The target was a putative pre-16S rRNA nuclease from Bacteroidota, possibly a single domain of it.

Target sequence: MGRVLALDIGQKRIGVAVTDPEGIIATGLDTLGVDALFPFLDAYFKEEKIDRIVVGWPVTMRNQPSDAVRYIQPIVKKLRVRYPDIPLEQVDERFTSSLAHRTMLEGGVPLKKRQDKALADRISAVIILQSWMEKKKFERER

Starting nanobody, numbered sequentially along the chain: EVQLVESGGGLVQAGGSLRLSCVASGITIRDDLLAWYRQPPGNERDWVATIYKNGLLYADSVKGRFTVSRDNAKNTLYLQMNSLEPEDTATYYCWDSTNKIWGQGTLVTVSS

Co-folded model of the target and the binder:
């Protein structure tokens, strides 16, 4: 089995989280500058087997893409071209748990350190990955 | 009645390892948000690591060297500390964010 890798793609920075090889634990891995994404992934994919890439997808409450999609779409297109054998799945961020995000920020990170944008991006990537994992578990148990 | 009790601290040489335990009583920590903090001598309490359900986060200073885990059957939170450095010298505290409870702390001293 291979790992699942989640990306929280922002305009300047990208938060990264990965599962263990059995897909049970989600760990925040890094925060990257946008220009560092593909060098990082090239090196990481040589060392670790990745079964799936999961990308947070910001959608308005009217089920419309947000303005953020303009800078996410080109990166997703490059991901599909560069890694055609790795499935890529979008996770609708409207339905990620804001309670889980708030809980992690309040419980594991002091309030003033939430202004650390790099750490906040990693927290977001972990929550995207946890939401995906819970959805897959729920779908299998139905 | 409700408490968290840390243990496993002590004196260790740089490069060594320690495993800290945090045993909960009077509550069940199965689904709680749990964290480790540390307070170096004369400094503020700093965040070390968090576990919430199946999600893990680590401070950059400890990433790759420390591992947090939970044993629900023993109602215990663990911190495995490897490749210890003198900068890791601190009193280590466990924190249950769900119940808002701190442990009493366990002292870790890393000598050169």
């Amino acid at each position: 089995m291979g790992r699942v890798l989640a990306l929280d793609i922002g305009q300047k920075r990208i938060g990264v989280a990965v599962t263990d090889p059995e897909g049970i634990i989600a760990t925040g891995l890094d925060t990257l500058g946008v220009d560092a994404l593909f060098p990082f992934l090239d090196a990481y994919f040589k060392e670790e087997k990745i079964d799936r890439i999961v990308v947070g997808w910001p959608v308005t409450m009217r089920n419309q893409p947000s303005d953020a999609v303009r800078y996410i779409q080109p990166i997703v297109k490059k991901l599909r071209v560069r890694y055609p054998d790795i499935p890529l799945e979008q996770v609708d961020e409207r339905f990620t748990s804001s309670l889980a995000h708030r809980t992690m920020l309040e419980g594991g990170v002091p309030l003033k350190k939430r202004q650390d944008k790099a750490l906040a991006d990693r927290i977001s990537a972990v929550i995207i990955l946890q939401s995906w994992m819970e959805k897959k578990k729920f779908e299998r148990e139905r | 009645e409700v408490q968290l009790v840390e243990s496993g601290g002590g004196l260790v040489q740089a490069g060594g390892s320690l495993r800290l335990s945090c045993v909960a009583s009077g509550i069940t920590i199965r689904d709680d948000l749990l964290a480790w903090y540390r307070q170096p001598p004369g400094n503020e309490r700093d965040w070390v690591a968090t576990i919430y359900k199946n999600g893990l986060l680590y401070a950059d200073s400890v990433k790759g060297r420390f591992t947090v885990s939970r044993d629900n059957a023993k109602n215990t939170l663990y911190l495995q500390m490897n490749s210890l450095e003198p900068e890791d010298t601190a009193t280590y505290y466990c924190w249950d964010s769900t119940n808002k409870i701190w442990g009493q702390g366990t002292l870790v001293t890393v000598s050169s």

All structures and changes in binding described here were computed, and none was checked by measurement.

The first design carried Tyr52→Phe and Lys53→Pro in the binder's CDR2. Tyr52 had hydrogen-bonded through its backbone to target Gln130, while Lys53 only grazed Gln130 and Glu134. The calculation strongly disfavored the pair and gave no reliable binding pose. Proline restricts the backbone and may have distorted the loop, though the two edits were not separated.

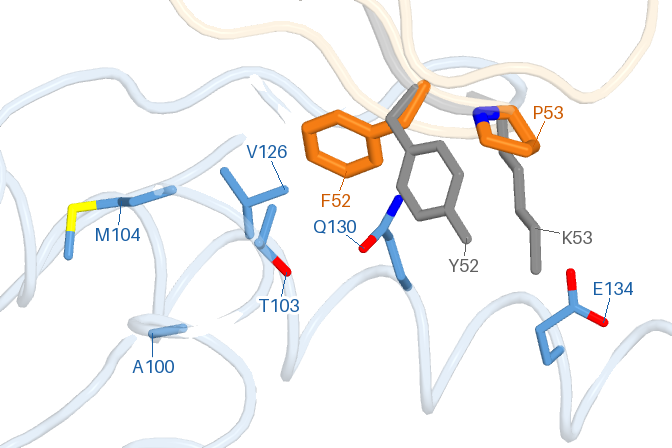
Tyr52→Phe and Lys53→Pro near target Thr103, Gln130 and Glu134, with old side chains gray, new ones orange and target residues blue. Only one of the repeated predictions is pictured each time, with dashes for its possible hydrogen bonds; the discussion ignores those that don't recur across predictions.

Thr50→Tyr in CDR2 was next combined with Ser97→Glu in CDR3. Thr50 had no consistent target contact, and Ser97 brushed target Gly107. The prediction was essentially unchanged, so the starting design remained the current lead. Tyr50 packed against target Thr103 and Ile123, and binder Leu57 gained contacts with Gly28 and Leu119. However, Glu97 lay near target Glu106, and repulsion between these acids may have offset the added packing.

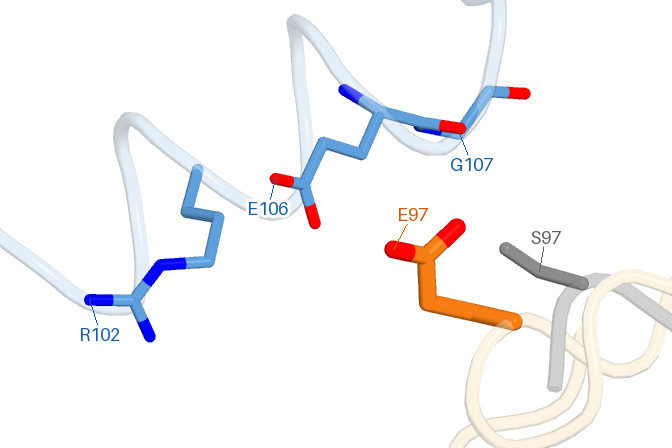
Ser97→Glu beside target Arg102, Glu106 and Gly107.

Another design paired Thr50→Ser with Leu56→His in CDR2. Unlike the uninvolved Thr50, Leu56 had packed against target Ile25 and Thr27 and formed backbone-to-backbone hydrogen bonds with Ala26 and Gly28, on a target strand. This was a poorer predicted binder, with no dependable pose. A polar ring may have fitted less well along that strand than leucine.

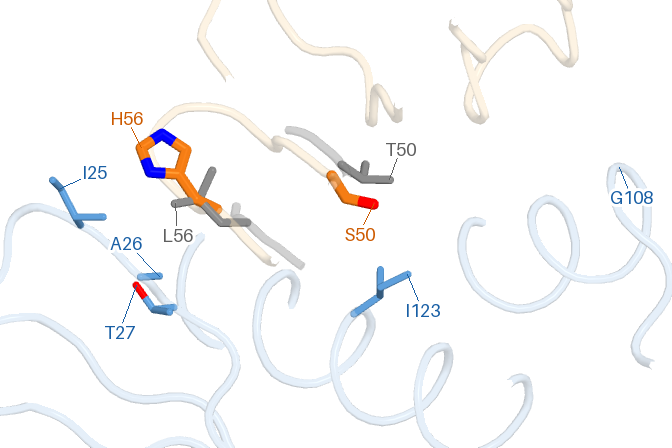
Leu56→His and Thr50→Ser with target Ile25, Ala26, Thr27 and Ile123.

In CDR1, Leu33→Gln and Ala35→His replaced a residue resting on target Thr103 and one that skimmed Gly107. The design came out far behind in the prediction and could not be placed with confidence. Lost nonpolar contact or crowding by the larger histidine could have been responsible.

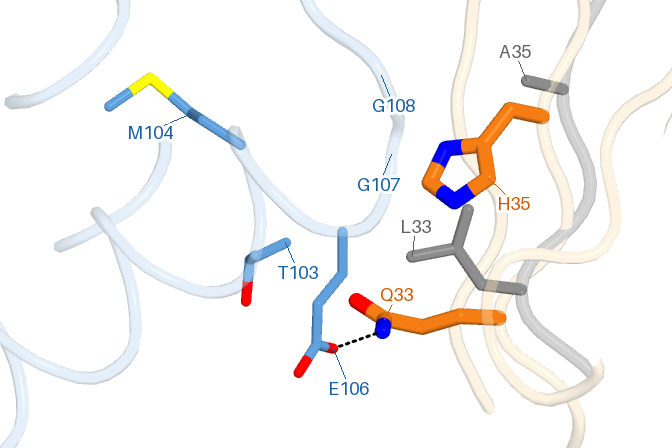
Leu33→Gln and Ala35→His near target Thr103, Met104 and Gly107.

Asn54→Gly and Leu56→Ile altered both CDR2 residues paired with the target strand. Asn54 had hydrogen-bonded to target Gln130 and to the backbones of Ile24 and Ala26, while Leu56 bonded to Ala26 and Gly28. The result was markedly inferior by the score, and its pose was uncertain. Glycine's flexibility, or isoleucine's branching next to the backbone, may have disturbed the pairing.

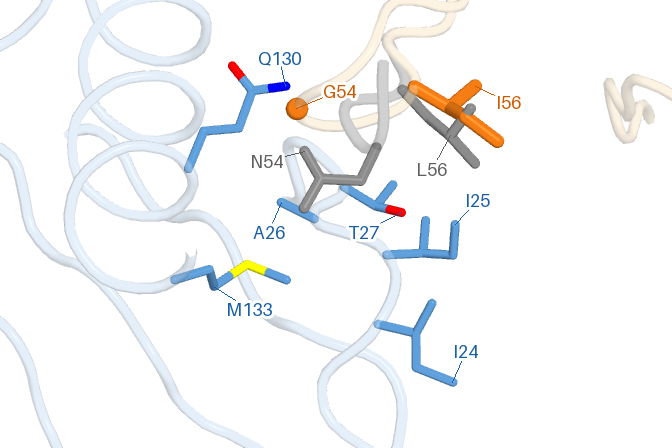
Asn54→Gly and Leu56→Ile laid onto the earlier pose, with target Ile24, Ala26, Thr27 and Gln130.

Asn54→Leu was then tested with Ser97→Glu, changing the asparagine bonded to target Ile24, Ala26 and Gln130 and the serine at the edge of Gly107. The calculation favored this design, which became the current lead with both edits retained. Leu54 kept the backbone bond to Ala26, bonded through its backbone to Gln130, and packed against Gln130 and Met133 on a target helix. Glu97 settled against Gly107. Binder Leu33 and Thr50 gained contacts with target Gly108, and Trp47 with Pro110, while Tyr52 lost its bond to Gln130. Added nonpolar packing at position 54 was a plausible cause, although that edit was never tested alone.

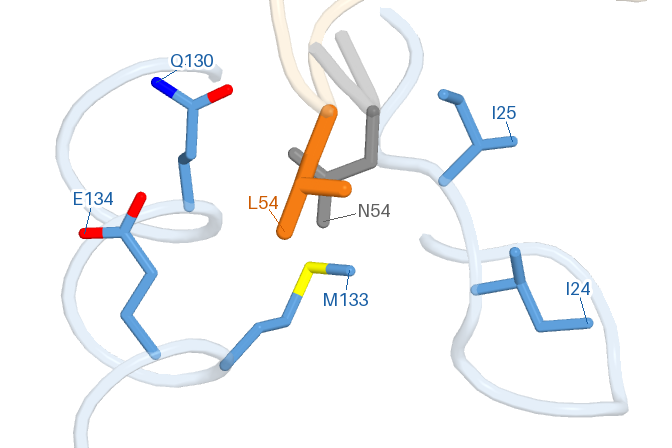
Asn54→Leu among target Ile24, Ile25, Gln130, Met133 and Glu134.

Leu33→Ile and Tyr52→Phe were introduced into this lead, where Leu33 lay against target Thr103, Gly107 and Gly108, and Tyr52 against Ala100, Thr103 and Met104. The design was a much poorer predicted binder and had no settled pose. Both edits were chemically mild, and the contacts did not explain so large a drop.

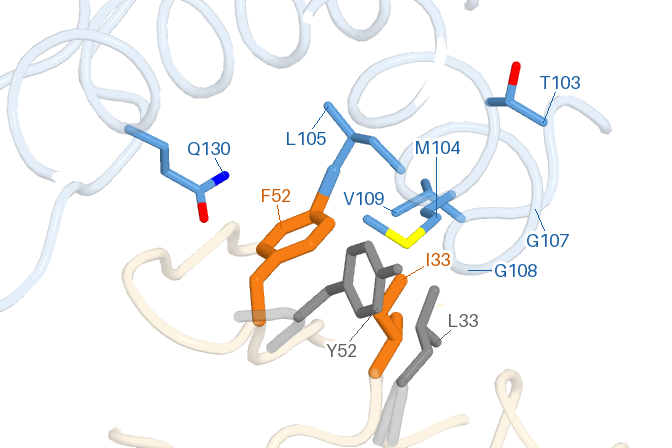
Tyr52→Phe and Leu33→Ile beside target Thr103, Met104, Gly107 and Gly108.

Leu33→Ser and Glu97→Ser shortened two binder side chains that had both touched target Gly107, with Leu33 also reaching Thr103 and Gly108. The prediction put this design well behind the current lead, without a credible pose. Two small polar residues may have left that target loop poorly covered.

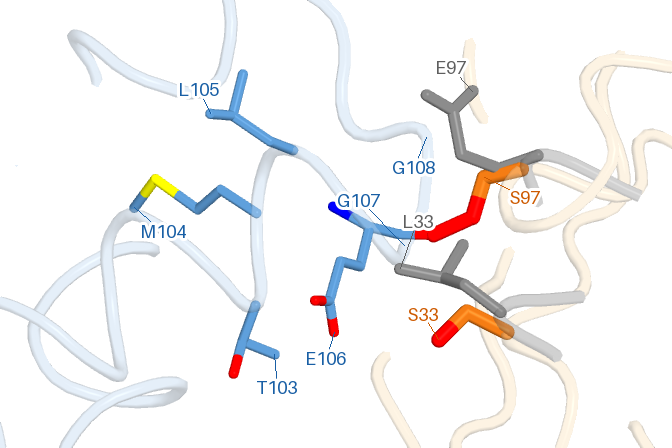
Leu33→Ser and Glu97→Ser near target Thr103, Gly107 and Gly108.

In CDR2, Gly55→Asp accompanied Leu57→Ser. The backbone of Gly55 had bonded to target Gln130, and Leu57 had packed against Met104 and Ile123. The combination was heavily disfavored by the calculation, and no trustworthy pose emerged. Serine offered little to those hydrophobic residues, and aspartate may not have tolerated a backbone shape open to glycine.

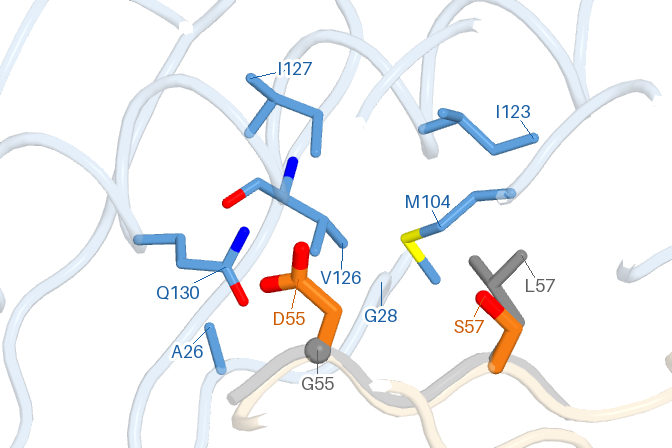
Gly55→Asp and Leu57→Ser laid onto the earlier pose, with target Met104, Ile123 and Gln130.

Leu33→Asn was combined with Ile51→Asp in CDR2. Leu33 had covered target Thr103, Gly107 and Gly108, whereas Ile51 made only glancing contact with Ile25. By the score the design was greatly inferior, and its placement was unresolved. Since position 51 usually faces a nanobody's core, a charge there may have unsettled the binder itself.

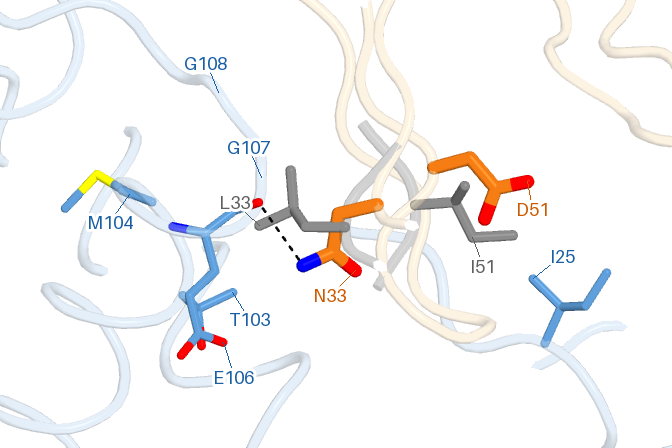
Leu33→Asn and Ile51→Asp with target Ile25, Thr103, Gly107 and Gly108.

Leu56→Val and Leu57→Met changed adjacent binder leucines, the first lying along target Ile25 to Gly28 and the second against Met104 and Ile123. This design fell far behind in the prediction, with no reliable pose. Both replacements were hydrophobic, which suggested that side-chain shape mattered at one or both positions.

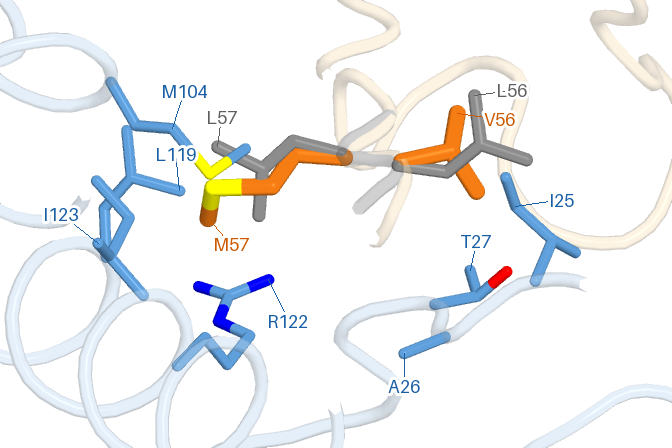
Leu57→Met and Leu56→Val laid onto the earlier pose, with target Ile25, Thr27, Met104 and Ile123.

Ile51→Val trimmed the binder residue that grazed target Ile25, while Tyr52→Lys replaced the ring resting on Ala100, Thr103 and Met104. A far poorer predicted binder resulted, and its pose was doubtful. A flexible, charged chain was probably a poor substitute for a ring on this largely nonpolar surface.

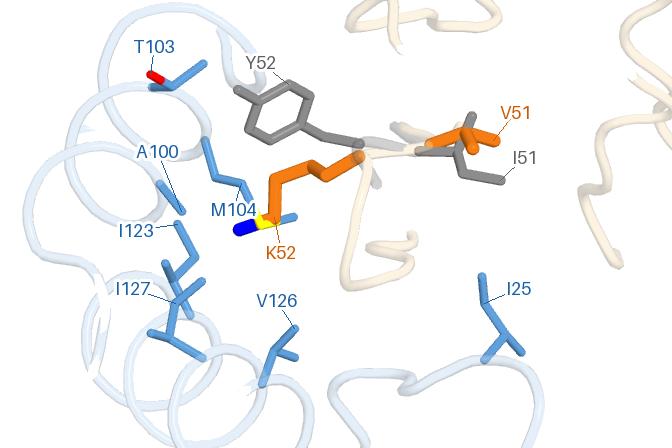
Tyr52→Lys and Ile51→Val laid onto the earlier pose, with target Ile25, Ala100, Thr103 and Met104.

Leu54→Lys and Glu97→Ser replaced the binder side chains packed against target Gln130 and Met133 and against Gly107, respectively. The calculation strongly disfavored the design and did not resolve its pose. Lysine's charge may have been unwelcome beside Met133, despite the nearby acidic Glu134.

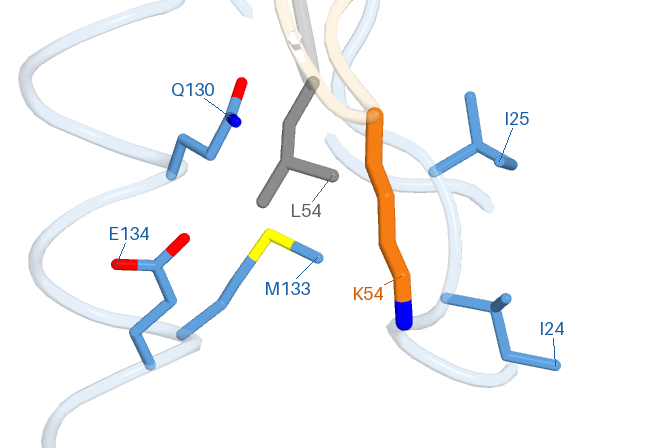
Leu54→Lys near target Gln130, Met133 and Glu134.

Ile51→Met and Leu57→Trp came next, at binder positions that had lightly touched target Ile25 and packed against Met104 and Ile123, respectively. The design was substantially inferior by the score and lacked a convincing pose. Tryptophan may have been too bulky for the space that leucine occupied.

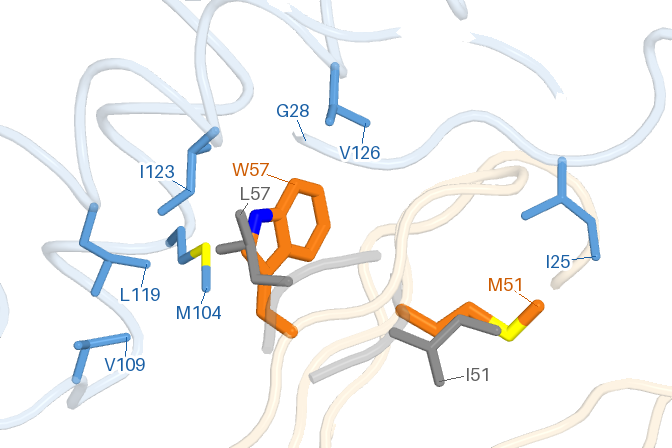
Leu57→Trp and Ile51→Met with target Ile25, Met104 and Ile123.

Leu56→Ala and Leu57→Lys revisited the binder leucines that contacted target Ile25 to Gly28, Met104 and Ile123. The pair came out far behind in the prediction, and no pose could be trusted. Alanine would have removed most of the packing on the strand, while lysine would have brought charge to a hydrophobic patch.

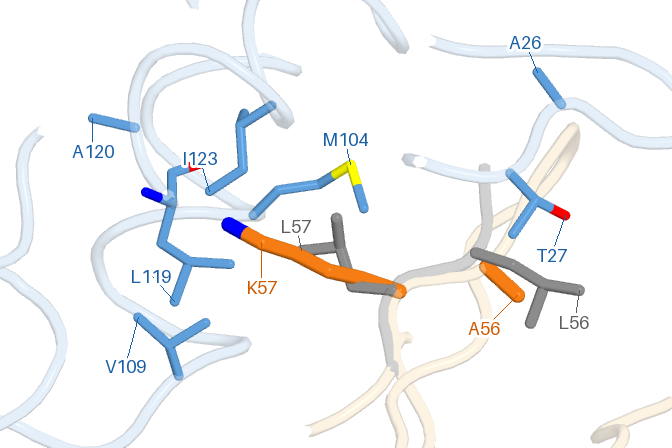
Leu57→Lys and Leu56→Ala laid onto the earlier pose, with target Thr27, Met104 and Ile123.

Lys53→Pro was paired with Glu97→Ser. Lys53 had been in marginal contact with target Ile25 and Gln130, and Glu97 had rested on Gly107. This was a much poorer predicted binder, with an uncertain pose. The poor result for both designs containing Pro53 was consistent with strain in CDR2, although loss of Glu97 could also have contributed.

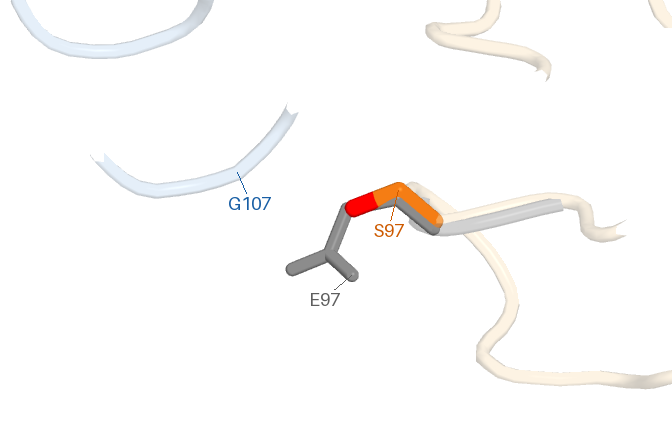
Glu97→Ser laid onto the earlier pose, beside target Gly107.

Leu54→Met and Leu56→Phe altered the binder leucines that bonded to the target strand and packed against Gln130 and Met133, and Ile25 and Thr27, respectively. The calculation weighed heavily against the design and yielded no dependable pose. Hydrophobicity alone again appeared insufficient, perhaps because the backbone pairing left little room for other shapes.

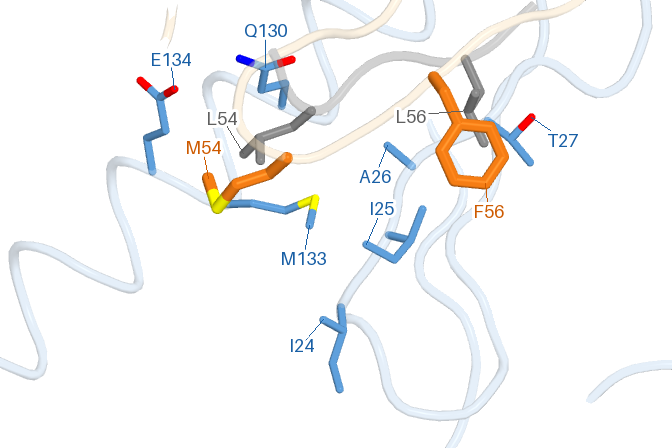
Leu54→Met and Leu56→Phe with target Ile25, Thr27, Gln130 and Met133.

Thr50→Tyr and Tyr52→Phe were made together in CDR2. In the current lead, Thr50 had touched target Gly108 and hydrogen-bonded to its backbone, while Tyr52 packed against Ala100, Thr103 and Met104. The design came out far ahead in the prediction and became the current lead. The pose shifted, placing Tyr50 against target Leu119 and Ile123, and Phe52 against Ile123, Val126 and Ile127. Binder Lys53 gained a salt bridge to target Glu134, which Leu54 also touched, while Leu33 lost its contacts with Thr103, Gly107 and Gly108. The two rings probably suited the hydrophobic helix face, where position 52 could be buried more easily without a hydroxyl. Neither edit had improved the prediction with other partners, so the gain may have depended on their pairing, on Leu54, or on both.

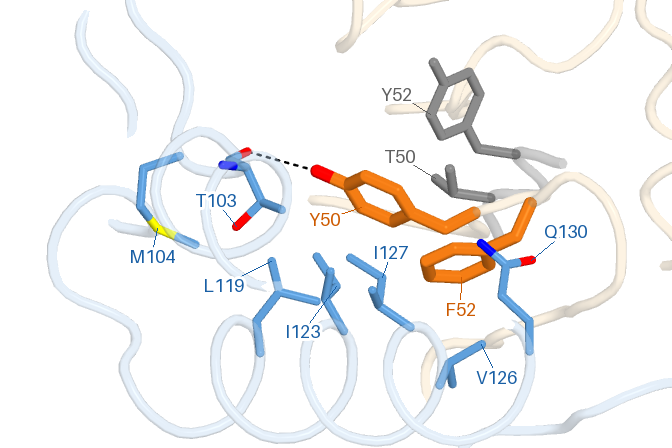
Tyr52→Phe and Thr50→Tyr with target Leu119, Ile123, Val126 and Ile127.

This design, carrying Thr50→Tyr, Tyr52→Phe, Asn54→Leu and Ser97→Glu, was the best overall. It was a far better predicted binder than the starting nanobody, although its interface was modelled with only moderate confidence.

Final sequence: EVQLVESGGGLVQAGGSLRLSCVASGITIRDDLLAWYRQPPGNERDWVAYIFKLGLLYADSVKGRFTVSRDNAKNTLYLQMNSLEPEDTATYYCWDETNKIWGQGTLVTVSS

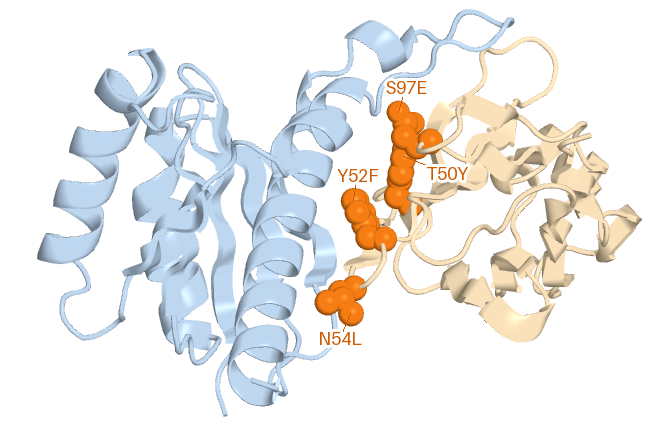
The final complex, with the target pale blue, the binder pale orange and side chains that differ from the start as orange spheres.

Overall, the predictions favored an interface carried by CDR2. Aromatic side chains, Tyr50 and Phe52, covered the target's hydrophobic Leu119, Ile123, Val126 and Ile127, with framework Trp47 also on Leu119. Binder Leu54 and Leu56 paired through their backbones with the target strand at Ala26 and Gly28 and packed against Met133 and Ile25, respectively, while Leu57 lay against Gly28 and Arg122. Complementary charges flanked this core, with binder Lys53 meeting target Glu134 and binder Asp60 meeting Arg122, although binder Lys63 remained near that like-charged arginine. Binder Glu97 rested on target Thr103.

The predictions disfavored every design that replaced leucine at binder position 33, 54, 56 or 57, even with another hydrophobic residue. They also disfavored designs with proline at 53, lysine at 52, aspartate at 55, a replacement for Ile51 or a return to serine at 97. Because all edits came in pairs, these cautions applied most firmly to the combinations tested.